The target was a Par3/HAL N-terminal domain-containing protein from Pelagomonadales.

Target sequence, possibly a single domain of the protein: MLDVVVRDKCIKVSCGAATQRVKWLGHVGIARYDDKTYQGWKQLGVPTKITKADGVELDPGAVVREVLNDGDTVYVSHSLEPQDAERQD

Starting nanobody, numbered sequentially along the chain: QVQLVETGGGLVQAGGSLRLSCAASGNTFNIPAMGWYRQAPGKQRELVAAIIPGGVPVYADSVQGRFTISRDNAKNAVYLQMNSLTPEDTAVYFCNAVRVLNLRRHEFEDYWGQGTQVTVSS

Co-folded model of the target and the binder:
Amino acid sequence: MLDVVVRDKCIKVSCGAATQRVKWLGHVGIARYDDKTYQGWKQLGVPTKITKADGVELDPGAVVREVLNDGDTVYVSHSLEPQDAERQD
Amino acid sequence: QVQLVETGGGLVQAGGSLRLSCAASGNTFNIPAMGWYRQAPGKQRELVAAIIPGGVPVYADSVQGRFTISRDNAKNAVYLQMNSLTPEDTAVYFCNAVRVLNLRRHEFEDYWGQGTQVTVSS
């Protein structure tokens, strides 16, 4: 279980055997930013940077179980700003 | 224009399984996301599972571990394997596909099938 932070939301992601690539976490976090539709990519686009809590940037091609531990937090940057980014929603 | 046709719905006893299929036909250019939503009588349509851009599956919490979504890009088809069904899964299941017109402008087209009924008896 990993905590994936996207903007103002923290999304818990279950990884199973954690054989996915780090970029997968970015995509899931962005999608679930819209928790009604899971289409948050419409607002935020694609992940551009994924960083550990200590500030270390992760290789998006790295395997999750090799670079992250259960309970870790990652922070996901995104390629698009929401249309109403200048407004509080 | 894209047409979506759902198949595989029906009546099943609790604990049973069903496999839904959705085939897209027509102009399937630039459809990076497909998925399944459901609507029970008197309730709002809710996400079940989707394949988002990048081929990544996402699931509603209520179906995680019981349902599996997959997509065949060559056939422009998406499938939903539903195991360990309960009466709470009873709903009309709709296939969704999203075409990206202009990602930077947040311009998309959503396509929906007519739905297929899934009924889970106790």

All structures and outcomes described here were computed, and none was measured in an experiment.

## Variant 1: Ala33Trp

Ala33Trp was predicted to reduce affinity relative to the working design, the best so far, which was still the starting nanobody. Ala33, in CDR1, rested against the target's Trp41. Tryptophan also reached the target's Tyr38 and Gln39, but the binder's Ile52 and Pro53 lost touch with Trp41. The large ring probably crowded out its neighbours, and the swap was dropped.

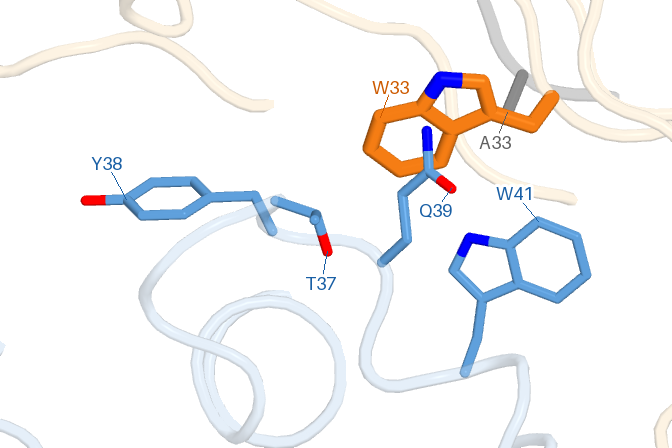
Ala33Trp beside target Tyr38, Gln39 and Trp41, with the old side chain gray, the new one orange and target residues blue. In every panel, a dashed line is a polar contact in that particular model; some don't hold up in repeat predictions, and the text doesn't count them.

## Variant 2: Leu103Val

In a word, the prediction for Leu103Val was neutral. Leu103, in CDR3, lay against Leu80 in a target loop, and the shorter valine only grazed it. That hydrophobic contact seemed to contribute little, and the working design stayed as it was.

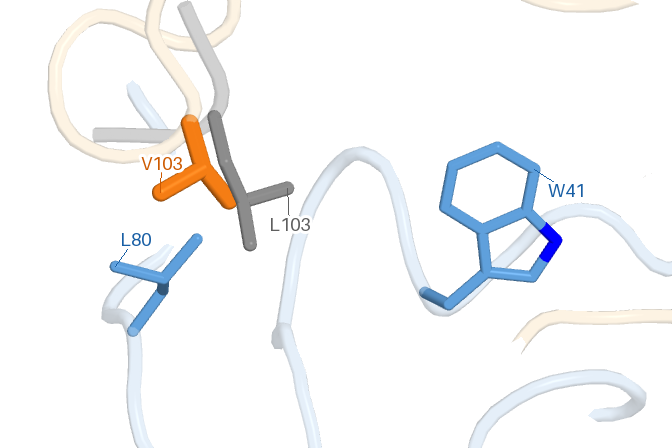
Leu103Val near target Trp41 and Leu80.

## Variant 3: Ala33Phe + Phe108Glu

The Ala33Phe + Phe108Glu variant and the working design were expected to bind about equally. Phe33 touched the target's Trp41 and Gln39, while the binder's Ile52 again lost Trp41. In CDR3, Phe108 had contacted the target's Trp41 and Lys42; glutamate kept only Lys42, whose positive charge could suit it. A gain from one swap might have hidden a loss from the other. The pair was not kept.

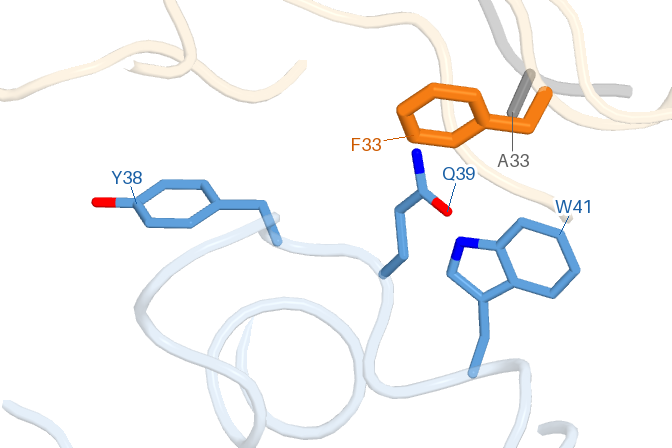
Ala33Phe beside target Tyr38, Gln39 and Trp41.

## Variant 4: Pro32Val

With Pro32Val, the working design was matched in predicted binding. Pro32, in CDR1, had no consistent contact with the target, whereas valine reached its Trp41. An added contact did not amount to a better design, so proline stayed.

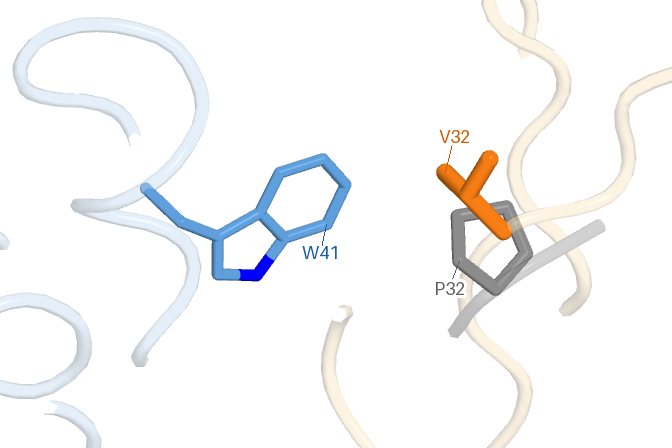
Pro32Val near target Trp41.

## Variant 5: Val58Ile + Phe108Tyr

Under Val58Ile + Phe108Tyr, modelled affinity hardly moved. In CDR2, isoleucine leaned on the target's Tyr38 as valine had. Tyr108 stayed against the target's Lys42 and formed a hydrogen bond to its backbone, but gave up Trp41. These conservative swaps brought no net benefit and were set aside.

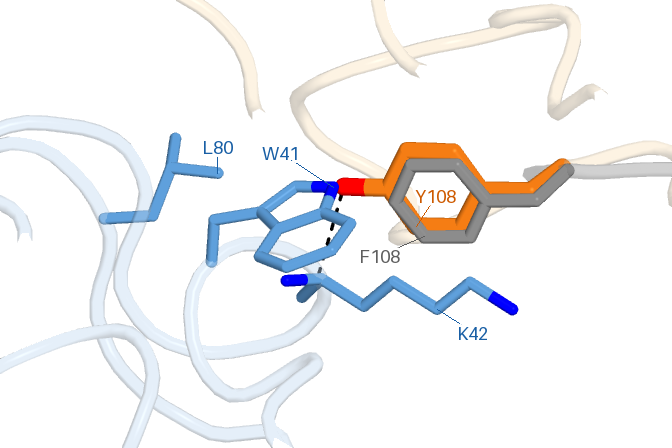
Phe108Tyr with target Trp41, Lys42 and Leu80.

## Variant 6: Ala33Ile + His106Gln

Ala33Ile + His106Gln was predicted to reduce affinity sharply. No reliable bound arrangement emerged, so the new contacts could not be read. His106, in CDR3, had hydrogen-bonded to the backbones of the target's Lys42 and Glu81 and nestled against Gln43, Leu80 and Gln83. Losing that ring, forcing a branched side chain against the target's Trp41 at binder position 33, or both could have been responsible. Both swaps were discarded.

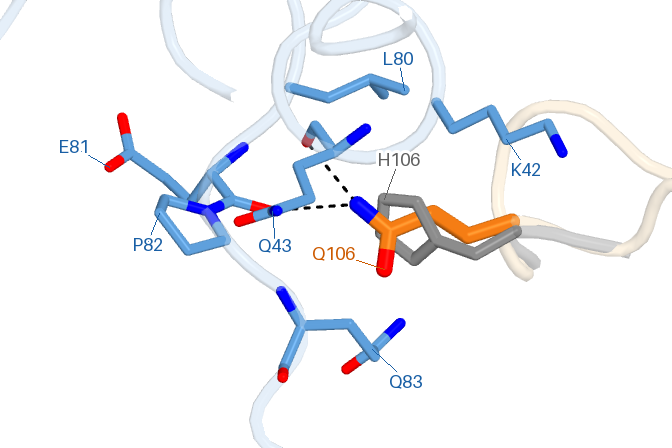
His106Gln among target Lys42, Gln43, Leu80, Glu81 and Gln83.

## Variant 7: Leu103Tyr

The computed verdict on Leu103Tyr was neutral. Tyrosine kept leucine's contact with the target's Leu80, reached Gly45 and made a hydrogen bond to Ser79. With both a smaller and a larger residue tolerated, this position appeared forgiving about size. Leucine was retained.

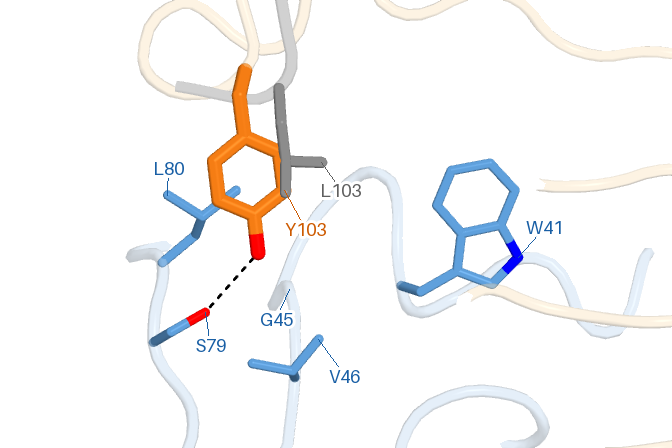
Leu103Tyr beside target Gly45, Ser79 and Leu80.

## Variant 8: Asn96Ser + Asp110Tyr

The Asn96Ser + Asp110Tyr variant was expected to bind far more weakly than the working design, and its placement on the target was uncertain. In CDR3, Asn96 had hydrogen-bonded to the target's Gln39, and Asp110 had formed a salt bridge with Lys42. Serine might have been too short for the first, and uncharged tyrosine could not supply the second. Their shares of the loss could not be separated, and neither was kept.

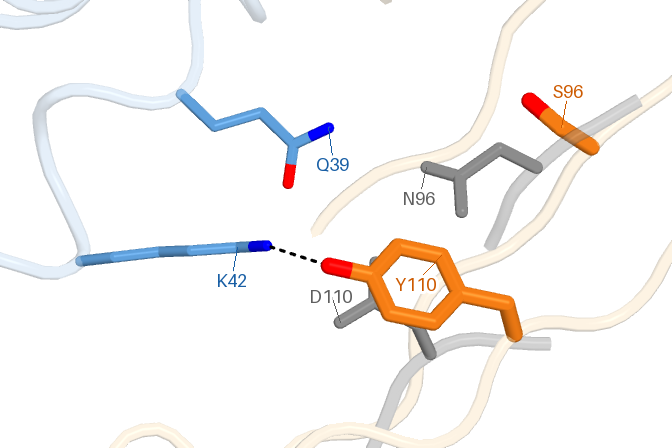
Asn96Ser + Asp110Tyr with target Gln39 and Lys42.

## Variant 9: Phe108Ile

Phe108Ile produced a predicted tie with the working design. Isoleucine held the target's Lys42 but not Trp41, and other CDR3 contacts changed. The binder's Leu103 gained Lys42 and its Arg104 gained Leu80, while His106 lost Leu80 and both hydrogen bonds to the target backbone. The loop seemed able to trade contacts at little cost. The swap was not adopted.

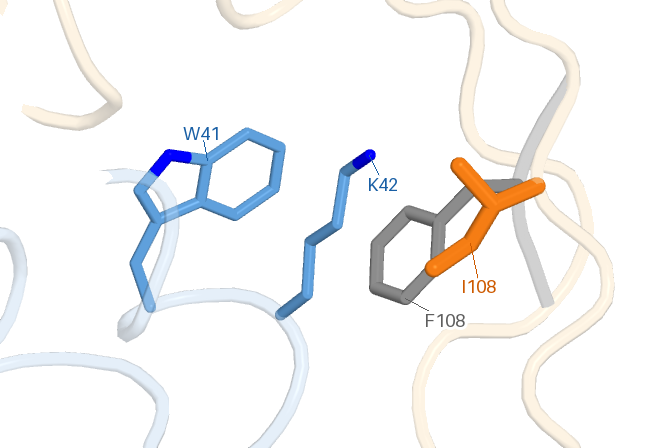
Phe108Ile beside target Trp41 and Lys42.

## Variant 10: Ile52Gln + Pro53Leu

Under Ile52Gln + Pro53Leu, both in CDR2, computed affinity stayed about level. Ile52 had touched the target's His27, Ala31 and Trp41; glutamine kept Trp41 and hydrogen-bonded to the backbone of Tyr38. Leu53 preserved proline's contact with the target's Trp41, added Val46 and made a hydrogen bond from its own backbone to His27. The new interactions may simply have offset the lost packing, and the original pair stayed.

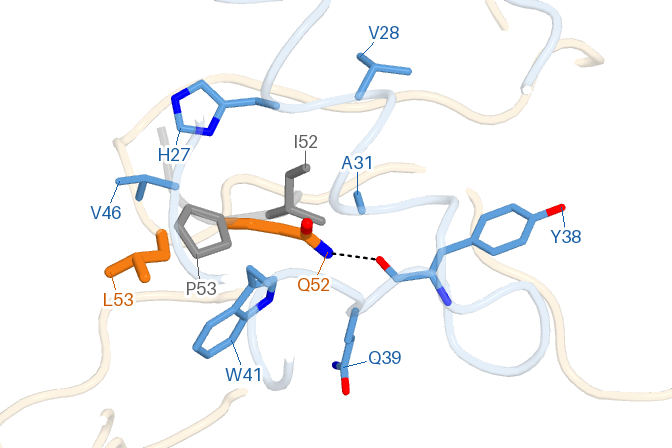
Ile52Gln + Pro53Leu among target His27, Ala31, Tyr38, Trp41 and Val46.

## Variant 11: Val56His + Phe108Glu

Val56His + Phe108Glu was predicted to enhance affinity. In CDR2, histidine met the same helical target residues as valine, Trp24 and His27, and its flat ring may have suited those aromatic side chains better. Glu108 again gave up the target's Trp41 and placed a negative charge by Lys42. Neither swap was tested alone, so the credit belonged to the pair, and both entered the working design.

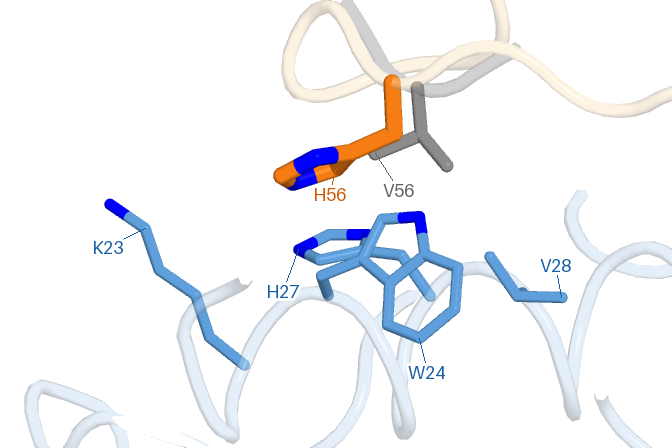
Val56His beside target Trp24 and His27.

## Variant 12: Val98Ile

For Val98Ile, the prediction was much worse. Val98, in CDR3, sat against the target's Trp41 and Lys42. Isoleucine kept both and added Gln39, but the nanobody shifted on the target. The site probably fitted valine too closely to accept even one more carbon, so valine remained.

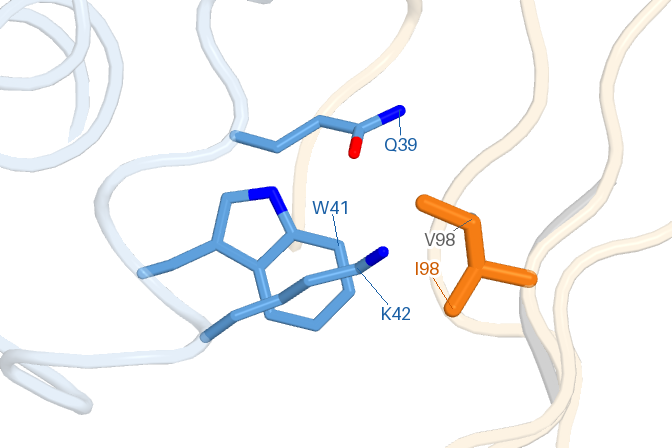
Val98Ile against target Gln39, Trp41 and Lys42.

## Variant 13: His106Arg

The His106Arg variant was modelled as binding more weakly than the working design. Arginine kept the target's Leu80 and the hydrogen bond to the Glu81 backbone, but its other backbone bond moved from Lys42 to Gln43, and packing against Gln43 and Gln83 disappeared. A long, flexible side chain apparently filled this spot less well than the compact ring, and histidine stayed.

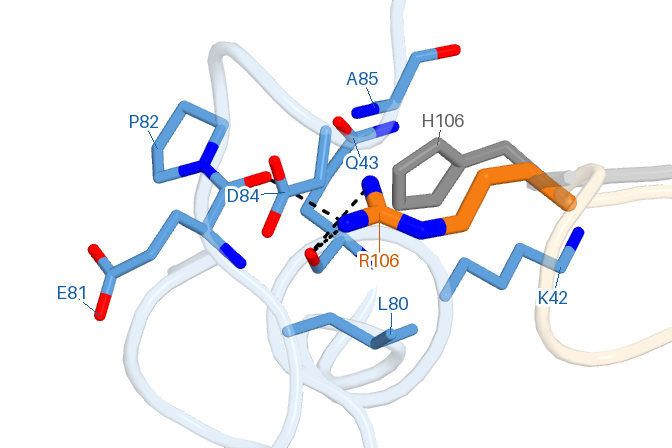
His106Arg among target Lys42, Gln43, Leu80 and Glu81.

## Variant 14: Ile52Asn + His56Lys

With Ile52Asn + His56Lys, the working design remained by far the better predicted binder. The variant had no dependable docking position. Asparagine replaced the hydrophobic side chain that had met the target's His27, Ala31 and Trp41, while lysine removed the ring facing Trp24 and His27 and brought positive charge near the target's Lys23. Either could have hurt, although polar glutamine had been tolerated at position 52 alongside Leu53. Neither was kept.

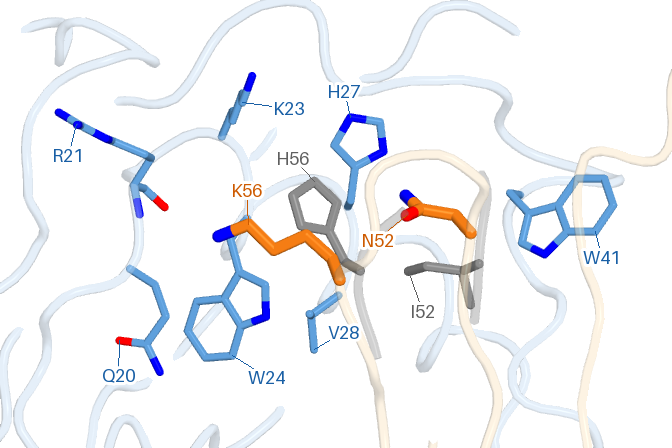
Ile52Asn + His56Lys laid onto the earlier design's pose, near target Lys23, Trp24, His27 and Trp41.

## Variant 15: Ala33Met + Leu103Glu

Under Ala33Met + Leu103Glu, predicted affinity fell steeply, and no trustworthy complex was obtained. Methionine put more bulk where alanine had met the target's Trp41, and glutamate put a charge where leucine had met hydrophobic Leu80. Both were plausible causes, though size alone was an incomplete explanation, since Phe33 had been tolerated in another pair. The swaps were dropped.

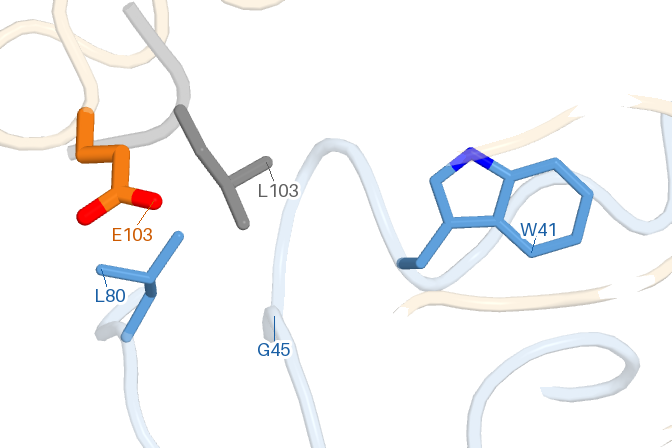
Leu103Glu near target Trp41, Gly45 and Leu80.

## Variant 16: His56Tyr

His56Tyr was predicted to enhance affinity over the working design. Tyrosine touched the target's Trp24 and His27, just as valine and histidine had. With the partners unchanged, the gain plausibly came from a broader aromatic surface lying against their rings. This swap was tested alone, so the benefit could be assigned to it, and Tyr56 was carried forward.

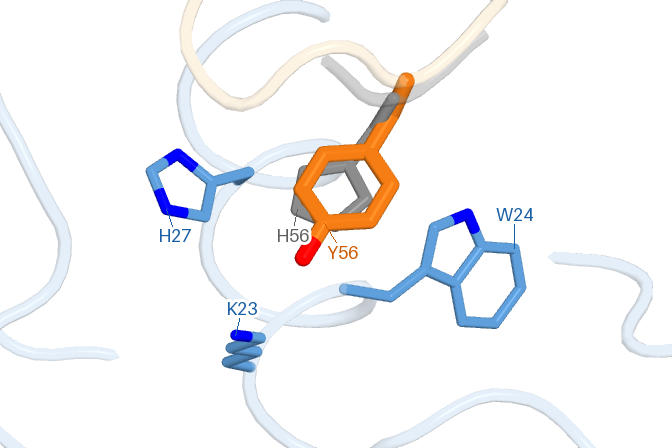
His56Tyr beside target Lys23, Trp24 and His27.

## Variant 17: Val58Ala + Tyr59Gln

The forecast for Val58Ala + Tyr59Gln, both in CDR2, was better. Ala58 still touched the target's Tyr38, which Gln59, like the tyrosine before it, only brushed. Elsewhere, the binder's framework Leu47 gained the target's Lys36 and its Leu103 gained Trp41, while framework Tyr37 lost a hydrogen bond to the target's Gln39. Smaller side chains may have let the nanobody settle differently, but the contacts did not clearly explain the gain. Both swaps were kept.

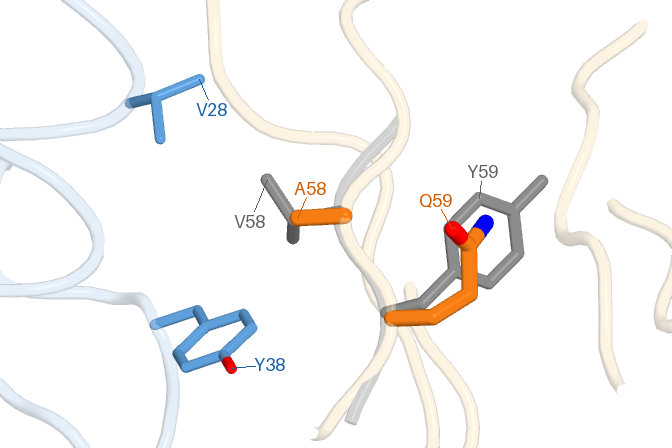
Val58Ala + Tyr59Gln near target Val28 and Tyr38.

## The resulting design and the target's preferences

The best design overall carried Val56Tyr + Val58Ala + Tyr59Gln + Phe108Glu. It was predicted to bind far better than the starting nanobody, with a confidently modelled interface.

Final sequence: QVQLVETGGGLVQAGGSLRLSCAASGNTFNIPAMGWYRQAPGKQRELVAAIIPGGYPAQADSVQGRFTISRDNAKNAVYLQMNSLTPEDTAVYFCNAVRVLNLRRHEEEDYWGQGTQVTVSS

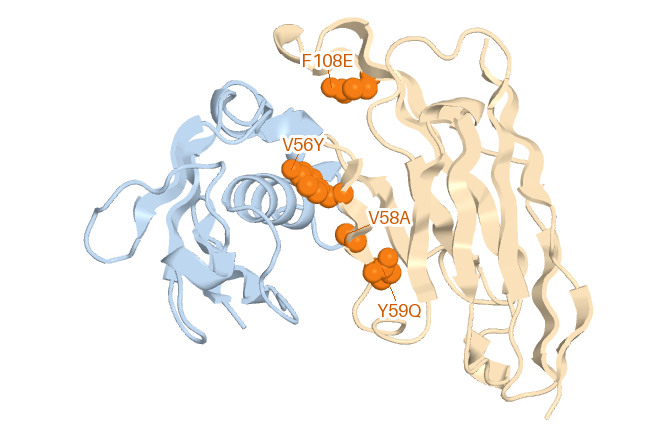
The final complex, with the target pale blue, the binder pale orange and side chains that differ from the start shown as orange spheres.

The predictions favored close-fitting, mostly small nonpolar residues around the target's Trp41, which met the binder's Ala33, Pro53, Val98, Val100 and Leu103. On the helix bearing the target's Trp24 and His27, they favored an aromatic ring at binder position 56, with tyrosine the best tried, while Ile52 covered His27, Val28 and Ala31. By the target's Tyr38, the binder's Leu47 provided packing, and alanine sufficed at position 58 when paired with Gln59.

On the polar side, the favored design kept Asn96 hydrogen-bonded to the target's Gln39, Asp110 in a salt bridge with Lys42, and His106 bonded to the Lys42 backbone and set against Gln43, Leu80 and Gln83. Binder position 108 accepted several kinds of side chain and ended as glutamate beside Lys42, while position 103 tolerated uncharged residues of different sizes.

The predictions argued most directly against tryptophan at binder position 33, isoleucine at 98 and arginine at 106. They also disfavored, as pairs, Ala33Ile + His106Gln, Ala33Met + Leu103Glu, Asn96Ser + Asp110Tyr and Ile52Asn + His56Lys. Overall, they favored a better fit at existing contacts over simply reaching more of the target.